User: The target is a TFIIB-type domain-containing protein from a Verrucomicrobiota bacterium.

Target sequence, possibly a single domain: MTQIPILTKWKFVVEFEDDETKEVSGTIGQADTLEQCDGLIEYDTQFHSSHGRTVVNAEAAEICGNCDGAGMVSTVNDGRVICEACSGHLGPISTLRFAR

Starting nanobody, numbered sequentially along the chain: QVQLVESGGGSVQAGGSLRLSCAASGSISSNYILGWFRQAPGKEREGVAALFRAFDRSYYANSVKGRFTVSLDNAKNTVYLQMNSLKPEDTALYYCAAAEVTDFSPFSPSSYDYWGQGTQVTVSA

Predicted starting complex, target first:
């Protein structure tokens, strides 16, 4: 019996550039809902903007909770099998980019 | 836990192309950043390109933008560096690196926990 992958996670990334050095860095977060991701992204954006950094990208992605976006899972015998929860879906199930 | 093995290095004339591969063993979660670094004799190791798995986000040093492309084959657990329009200045030992991160600087070696042994790239004038 195939189950729908109802167990997903929302991950987000905020990428920012240091105003002086121009070096790019980022942070990753996780939340249960897209709305929570949106709030966390907004908070991080305000935090970095007040600390000499410019946010240059923010995204949220819904990721399969069983394979973590790999499309395959490891077995106890060091093998790999197709993730049945998402039927081998590689990468994010859905994504949302936020205006910078 | 994670082992990285580079291949694909070699010698090429300026203007040529090479494709480096980095095979990863072990489990790579979506929070991993995967990077390519290089080190020429007498110089510090420098970041070249990086890819953040969860979002398929790529980062490039200014010296290689437009010439190098990093990519990932999730099924093979392998990261590639396609190097085009090679210059003598690209001559170096190239390393693959990886880490599971929550905060990251793509071109900082200290952001990475796992390293390969390196593969030599030599570009003749």
């Amino acid at each position: 019996m195939t189950q729908i992958p109802i167990l997903t996670k929302w991950k987000f990334v905020v990428e920012f550039e240091d105003d002086e050095t121009k070096e790019v860095s980022g942070t990753i977060g996780q939340a249960d809902t897209l709305e929570q991701c949106d709030g966390l992204i907004e908070y991080d954006t305000q935090f970095h903007s007040s600390h000499g950094r410019t946010v240059v990208n923010a995204e949220a992605a819904e990721i399969c909770g069983n394979c973590d976006g790999a499309g395959m899972v490891s077995t106890v015998n060091d093998g790999r099998v197709i993730c049945e929860a998402c039927s081998g879906h590689l990468g994010p199930i859905s994504t949302l980019r936020f205006a910078r | 836990q994670v082992q990285l093995v580079e291949s694909g290095g070699g010698s090429v004339q300026a203007g040529g192309s090479l494709r480096l591969s980095c095979a990863a063993s072990g489990s790579i979660s979506s929070n991993y950043i995967l990077g390519w670094f290089r080190q020429a004799p007498g110089k510090e190791r420098e970041g070249v390109a990086a890819l953040f798995r969860a979002f398929d986000r790529s980062y490039y040093a200014n010296s290689v933008k437009g010439r190098f492309t990093v990519s990932l084959d999730n099924a093979k657990n392998t990261v590639y560096l396609q190097m085009n329009s090679l210059k003598p200045e690209d001559t170096a030992l190239y390393y693959c690196a990886a880490a599971e991160v929550t905060d990251f600087s793509p071109f900082s070696p200290s952001s990475y926990d796992y390293w390969g042994q390196g593969t030599q790239v030599t570009v003749s004038a």

All structures and outcomes here are computed, not measured. What does T102→W do in the binder's CDR3?

Advisor: It is predicted to be harmless but no improvement, so the starting design stays. Tryptophan adds packing against target I28 and G29 and keeps the backbone hydrogen bond to I28, which needs no particular side chain.

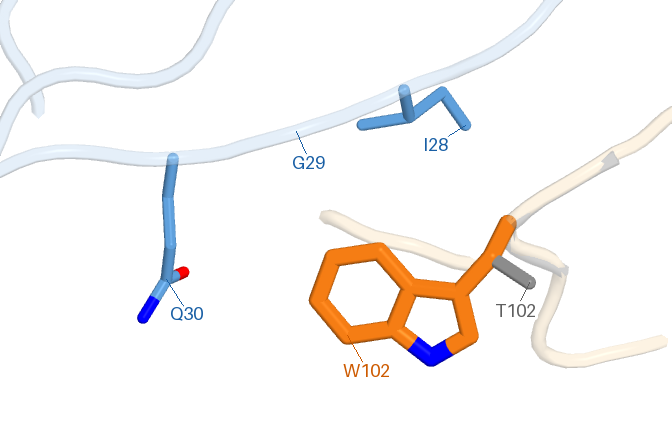
T102→W beside target I28, G29 and Q30, with the old side chain gray, the new one orange and target residues blue. These views use one predicted model apiece and draw its polar contacts as dashes; the text goes by what most predictions agree on, which may be fewer bonds.

User: What about S29→R/N31→F/F55→G/F104→R?

Advisor: This variant ranks far lower and is dropped. The model cannot place it reliably, so its contacts are unknown. It gives up binder N31, which hydrogen-bonds to target K11, and both the F55 and F104 rings, which cover the strands around target V13. Losing that nonpolar surface is a plausible cause.

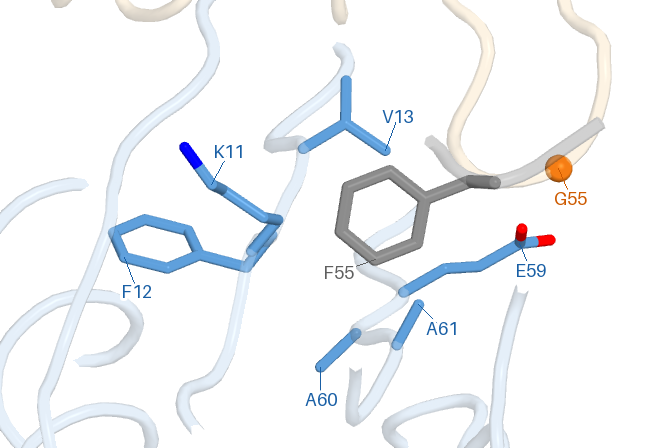
F55→G with target K11, F12, V13, E59, A60 and A61.

User: And P106→E, in CDR3?

Advisor: It is predicted to be harmful, so proline stays. Proline only grazes target V24 and S25, whereas glutamate rests against V24. Perhaps a charge suits that nonpolar neighbor poorly, or proline's rigidity helps shape the loop.

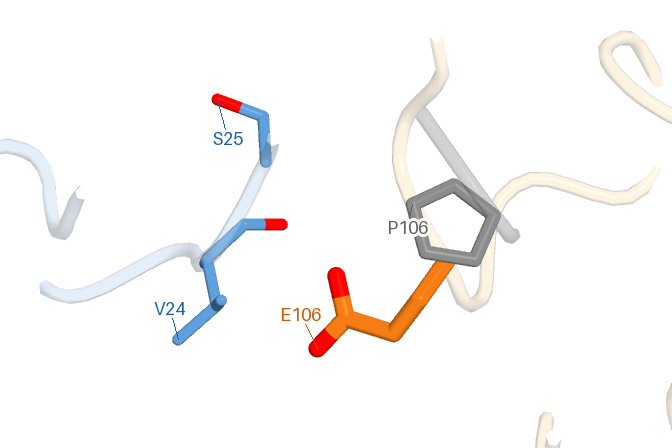
P106→E near target V24 and S25.

User: How does N31→L/F52→S/T102→I/S105→I fare?

Advisor: By the model it is much less likely to bind, and it is set aside. No dependable bound structure emerges. Leucine cannot reproduce binder N31's hydrogen bond to target K11, and serine lacks the bulk that binder F52 lays against target V13 and I28. Either loss could matter.

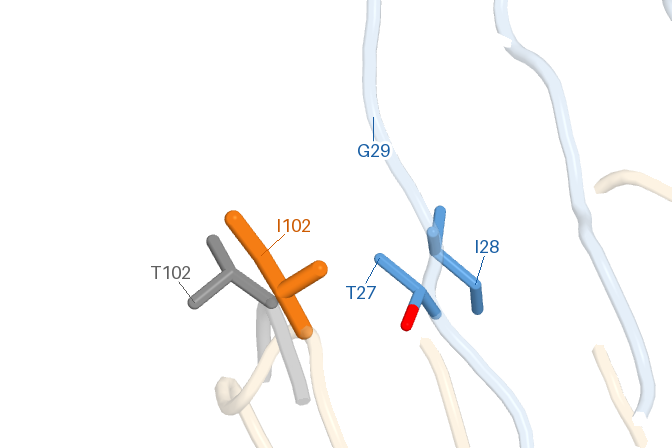
T102→I alongside target T27, I28 and G29.

User: What happens with F52→L, in CDR2?

Advisor: It ranks higher and becomes the best design so far. Leucine touches target V13 and I28 just as phenylalanine does, so the contacts alone do not explain the gain. Its shape and flexibility may let it fit there more comfortably.

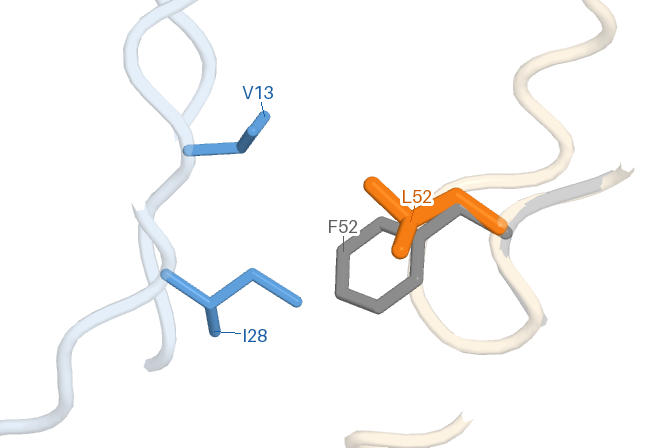
F52→L with target V13 and I28.

User: From there, what does S29→D/L52→I/T102→A/F104→L do?

Advisor: The combination is predicted to be very harmful and is discarded. Binder L104 keeps the backbone bond to target G26 but loses the ring's packing on target V13, G26, T27 and I28. Binder I52 no longer reaches target V13, and binder D29 brings a negative charge near target D68. Poorer packing and repulsion may both contribute.

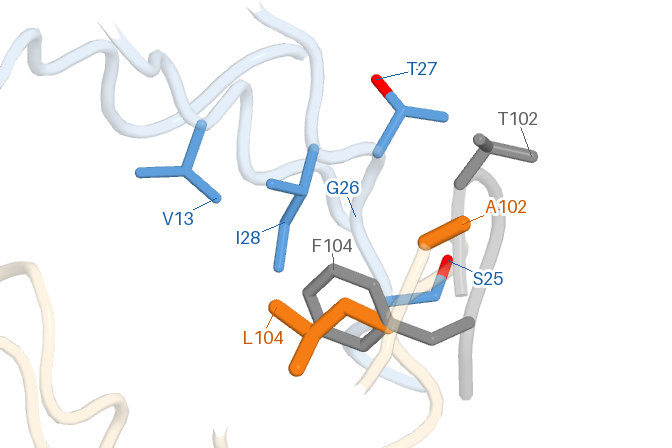
F104→L and T102→A with target V13 and S25 through I28.

User: How about L52→F/R57→G/Y59→K/F104→Y?

Advisor: It ranks lower and is not kept. In CDR2, glycine removes R57's salt bridge to target E15, although binder K59 forms another and binder Y104 hydrogen-bonds to the same glutamate. These apparently fail to compensate. The variant also undoes the helpful leucine, leaving binder F52 against target I28 alone.

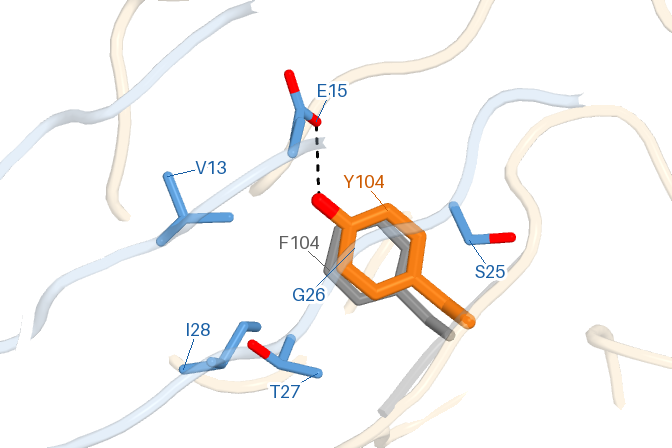
F104→Y with target V13, E15 and S25 through I28.

User: What comes of R53→H/A54→F/R57→W/F104→Q?

Advisor: Binding becomes far less likely, by the model, and none of it carries forward. The binder's placement is too uncertain to read. Beforehand, its R53 hydrogen-bonds to the backbone of target D68 and G69, its R57 pairs with target E15, and its F104 covers target V13. Replacing all of these, while adding bulk to CDR2, may disrupt too much.

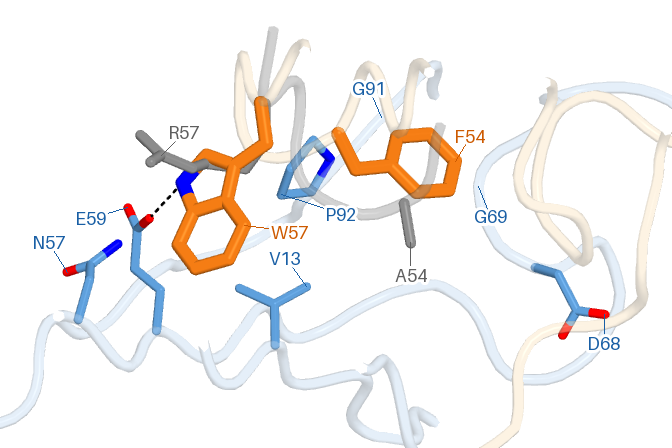
R57→W and A54→F among target V13, N57, E59, D68, G69, G91 and P92.

User: And S29→N/Y59→W/T102→A/D103→I?

Advisor: The ranking is about level, so the best design so far is unchanged. Like tyrosine, binder W59 both lies against target E15 and hydrogen-bonds to it. Binder A102 preserves the backbone bond to target I28, and binder I103 gains contact with target T27. The main interactions survive, which may explain the tolerance.

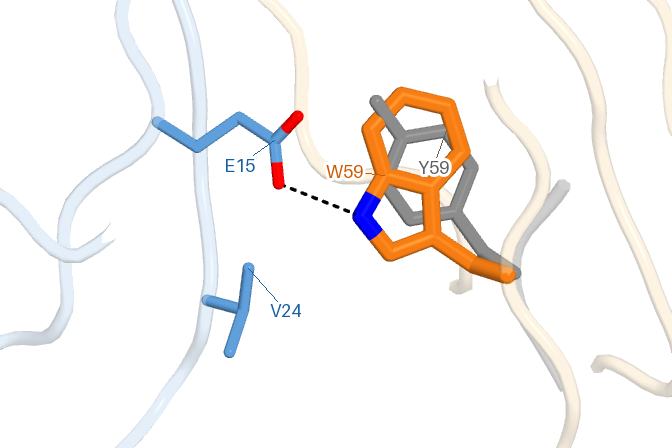
Y59→W beside target E15 and V24.

User: Where does S29→N/Y59→F/V101→L/F104→I land?

Advisor: It ranks far lower and is dropped. Binder I104 holds on to target G26 but loses V13, T27 and I28. Without a hydroxyl, binder F59 cannot hydrogen-bond to target E15. Binder positions 29 and 101 still only skim the target, so the lost packing and hydrogen bond are the likelier causes.

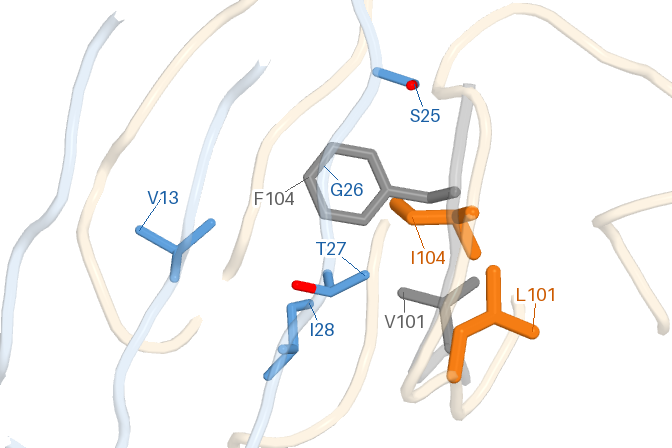
F104→I and V101→L with target V13 and S25 through I28.

User: What does D56→N do?

Advisor: It is predicted to be neutral and is not adopted. Neither side chain at this CDR2 position holds a lasting contact with the target, and small contact shifts elsewhere make no evident difference.

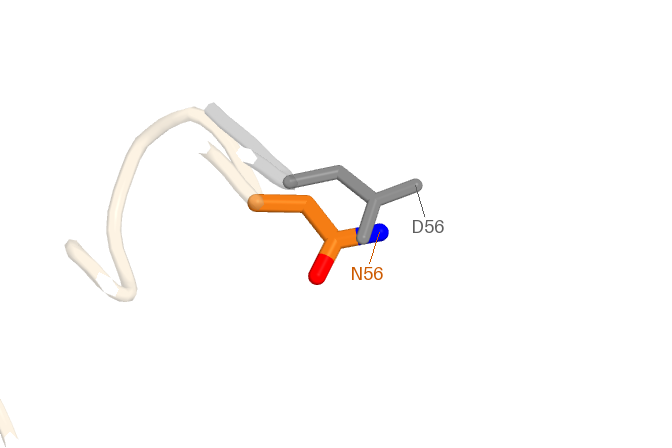
D56→N, with no target residue close enough to draw.

User: What about S105→T, in CDR3?

Advisor: This ranks about the same, so serine remains. Serine only brushes target V24 and S25, while threonine meets target E23 and hydrogen-bonds to S25. Such polar contacts may gain little because they replace interactions with water.

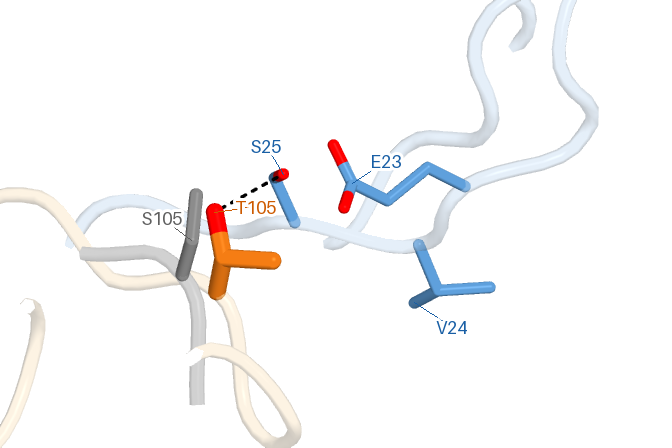
S105→T with target E23, V24 and S25.

User: How does S30→W/F55→I/R57→Q compare?

Advisor: It ranks lower and is left behind. In CDR1, W30 keeps a hydrogen bond to target D68 but loses serine's bond to target K11. Binder I55 gives up contact with target K11 and F12, and neutral Q57 in the binder touches target E15 without a salt bridge. The cost cannot be assigned to any one mutation.

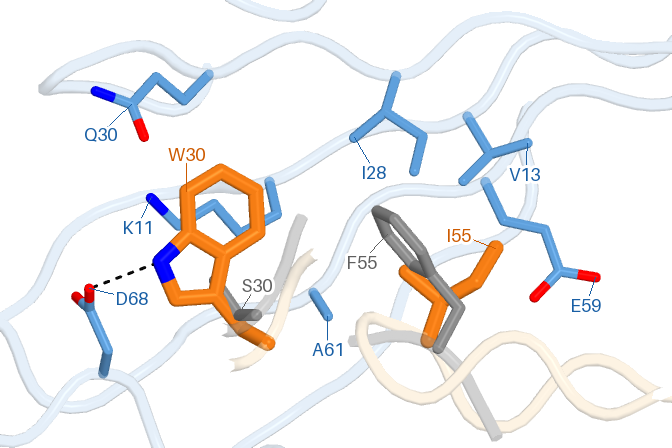
F55→I and S30→W with target K11, V13, E59, A61 and D68.

User: And F55→W?

Advisor: The swap is predicted to be harmless, with no gain, so phenylalanine stays. Tryptophan still covers target K11, F12, V13 and A61, trading E59 and A60 for P92, while binder L52 loses touch with target V13. The gains and losses may roughly cancel.

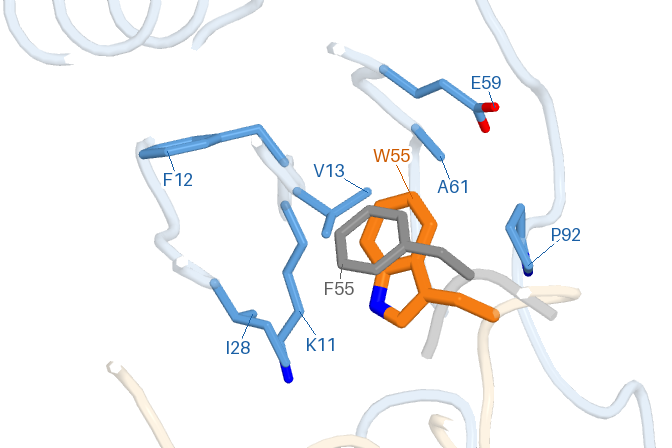
F55→W with target K11, F12, V13, E59, A61 and P92.

User: What happens with R53→K/R57→K/D103→E?

Advisor: By the model this variant is more likely to bind, and it becomes the best design so far. Binder K57 forms salt bridges with both target E15 and E59, where arginine bridges only to E15. Binder K53 shifts from the backbone of target D68 and G69 to that of A70 and rests against L90, and the longer E103 in the binder reaches target T27. Every charge is conserved, so better placement may explain the gain, though no single mutation can take the credit.

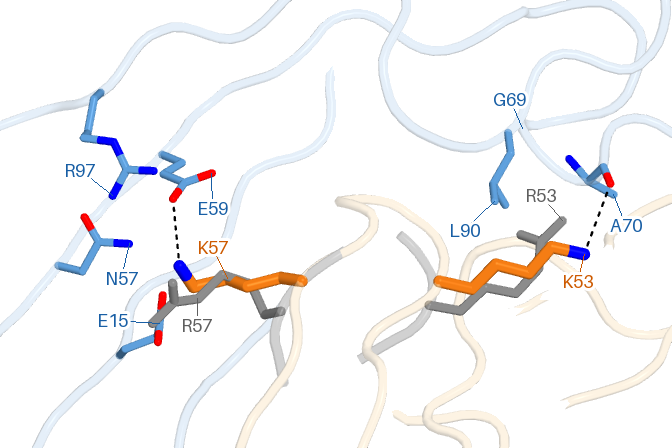
R57→K and R53→K with target E15, E59, G69, A70, L90 and R97.

User: Building on that, how does Y32→F/L34→F/A54→L/F55→I do?

Advisor: The set is predicted to be helpful and gives the new best design so far. Binder L54 settles against target K11 and A61, where alanine makes only glancing contacts. Binder I55 keeps target V13 and E59 but releases K11, F12 and A61. Leucine thus seems to take over part of the ring's surface, support that the earlier I55 variant lacks. Binder positions 32 and 34 have no stable target contact before or after, so any effect from them is probably indirect.

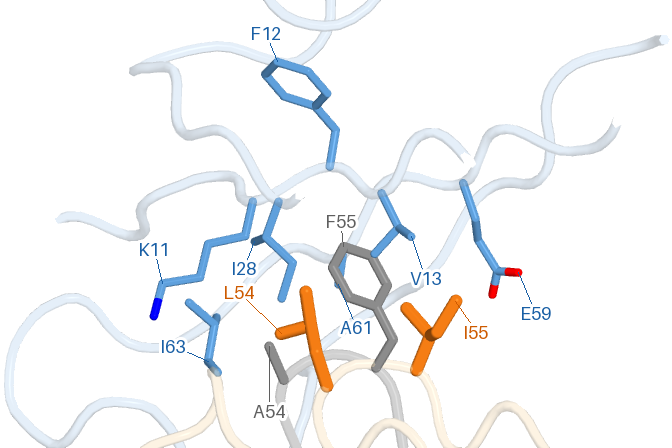
F55→I and A54→L with target K11, F12, V13, E59 and A61.

User: What about L52→F/L54→F/F104→Y/S105→T?

Advisor: It ranks far lower and is not kept. Binder F52 touches target I28 instead of V13, and binder Y104 gains a hydrogen bond to target E15 but loses V13 and T27. Binder F54 adds target F12 and V13, and binder T105 adds target E23. The larger rings may crowd one another around target V13.

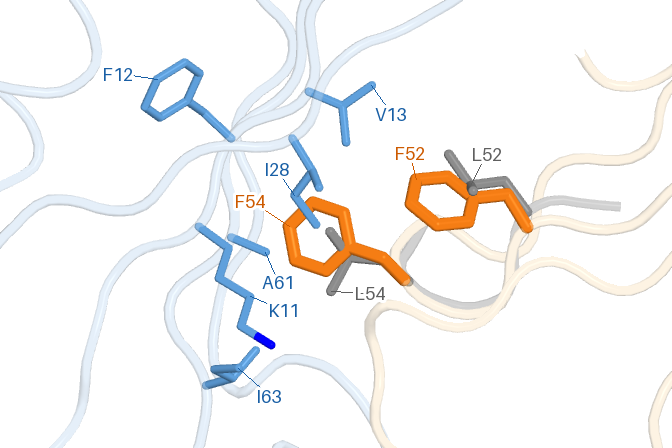
L54→F and L52→F with target K11, F12, V13, I28, A61 and I63.

User: Which design is best overall?

Advisor: The one carrying Y32→F/L34→F/F52→L/R53→K/A54→L/F55→I/R57→K/D103→E. It ranks far higher than the start, and its interface is predicted with confidence.

Final sequence: QVQLVESGGGSVQAGGSLRLSCAASGSISSNFIFGWFRQAPGKEREGVAALLKLIDKSYYANSVKGRFTVSLDNAKNTVYLQMNSLKPEDTALYYCAAAEVTEFSPFSPSSYDYWGQGTQVTVSA

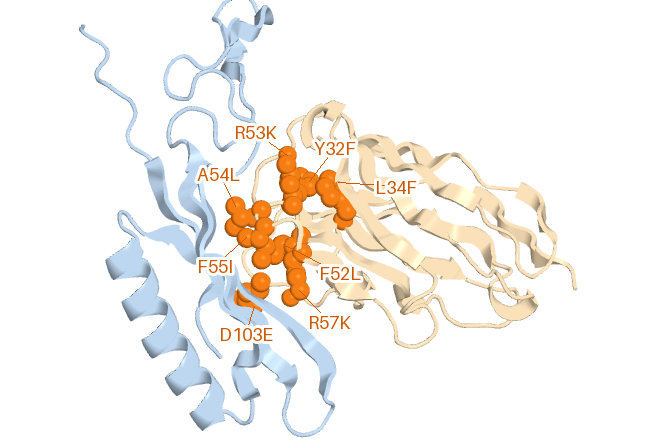
The final complex, with the target pale blue, the binder pale orange and side chains that differ from the start as orange spheres.

User: So what does this target want from a binder?

Advisor: The predictions favor a well-fitted nonpolar patch over the strands around target V13 and A61, supplied by binder L52, L54, I55 and F104. Leucine ranks above phenylalanine at binder position 52. Every variant replacing F104 ranks lower, although each also carries other mutations.

Binder positions 102 and 104 pair their backbones with target I28 and G26, and 102 tolerates small or large side chains. Around this center, the predictions favor a positive charge at binder 57 and a hydrogen-bonding aromatic at binder 59, both facing target E15. Small polar residues at binder 30 and 31 suit target K11 and D68.

They disfavor glutamate at binder 106. Less certainly, since the evidence comes from combined mutations, they also disfavor polar or tiny residues in place of the nonpolar core, phenylalanine at binder 54, an acid beside target D68, and losing the charge at binder 57.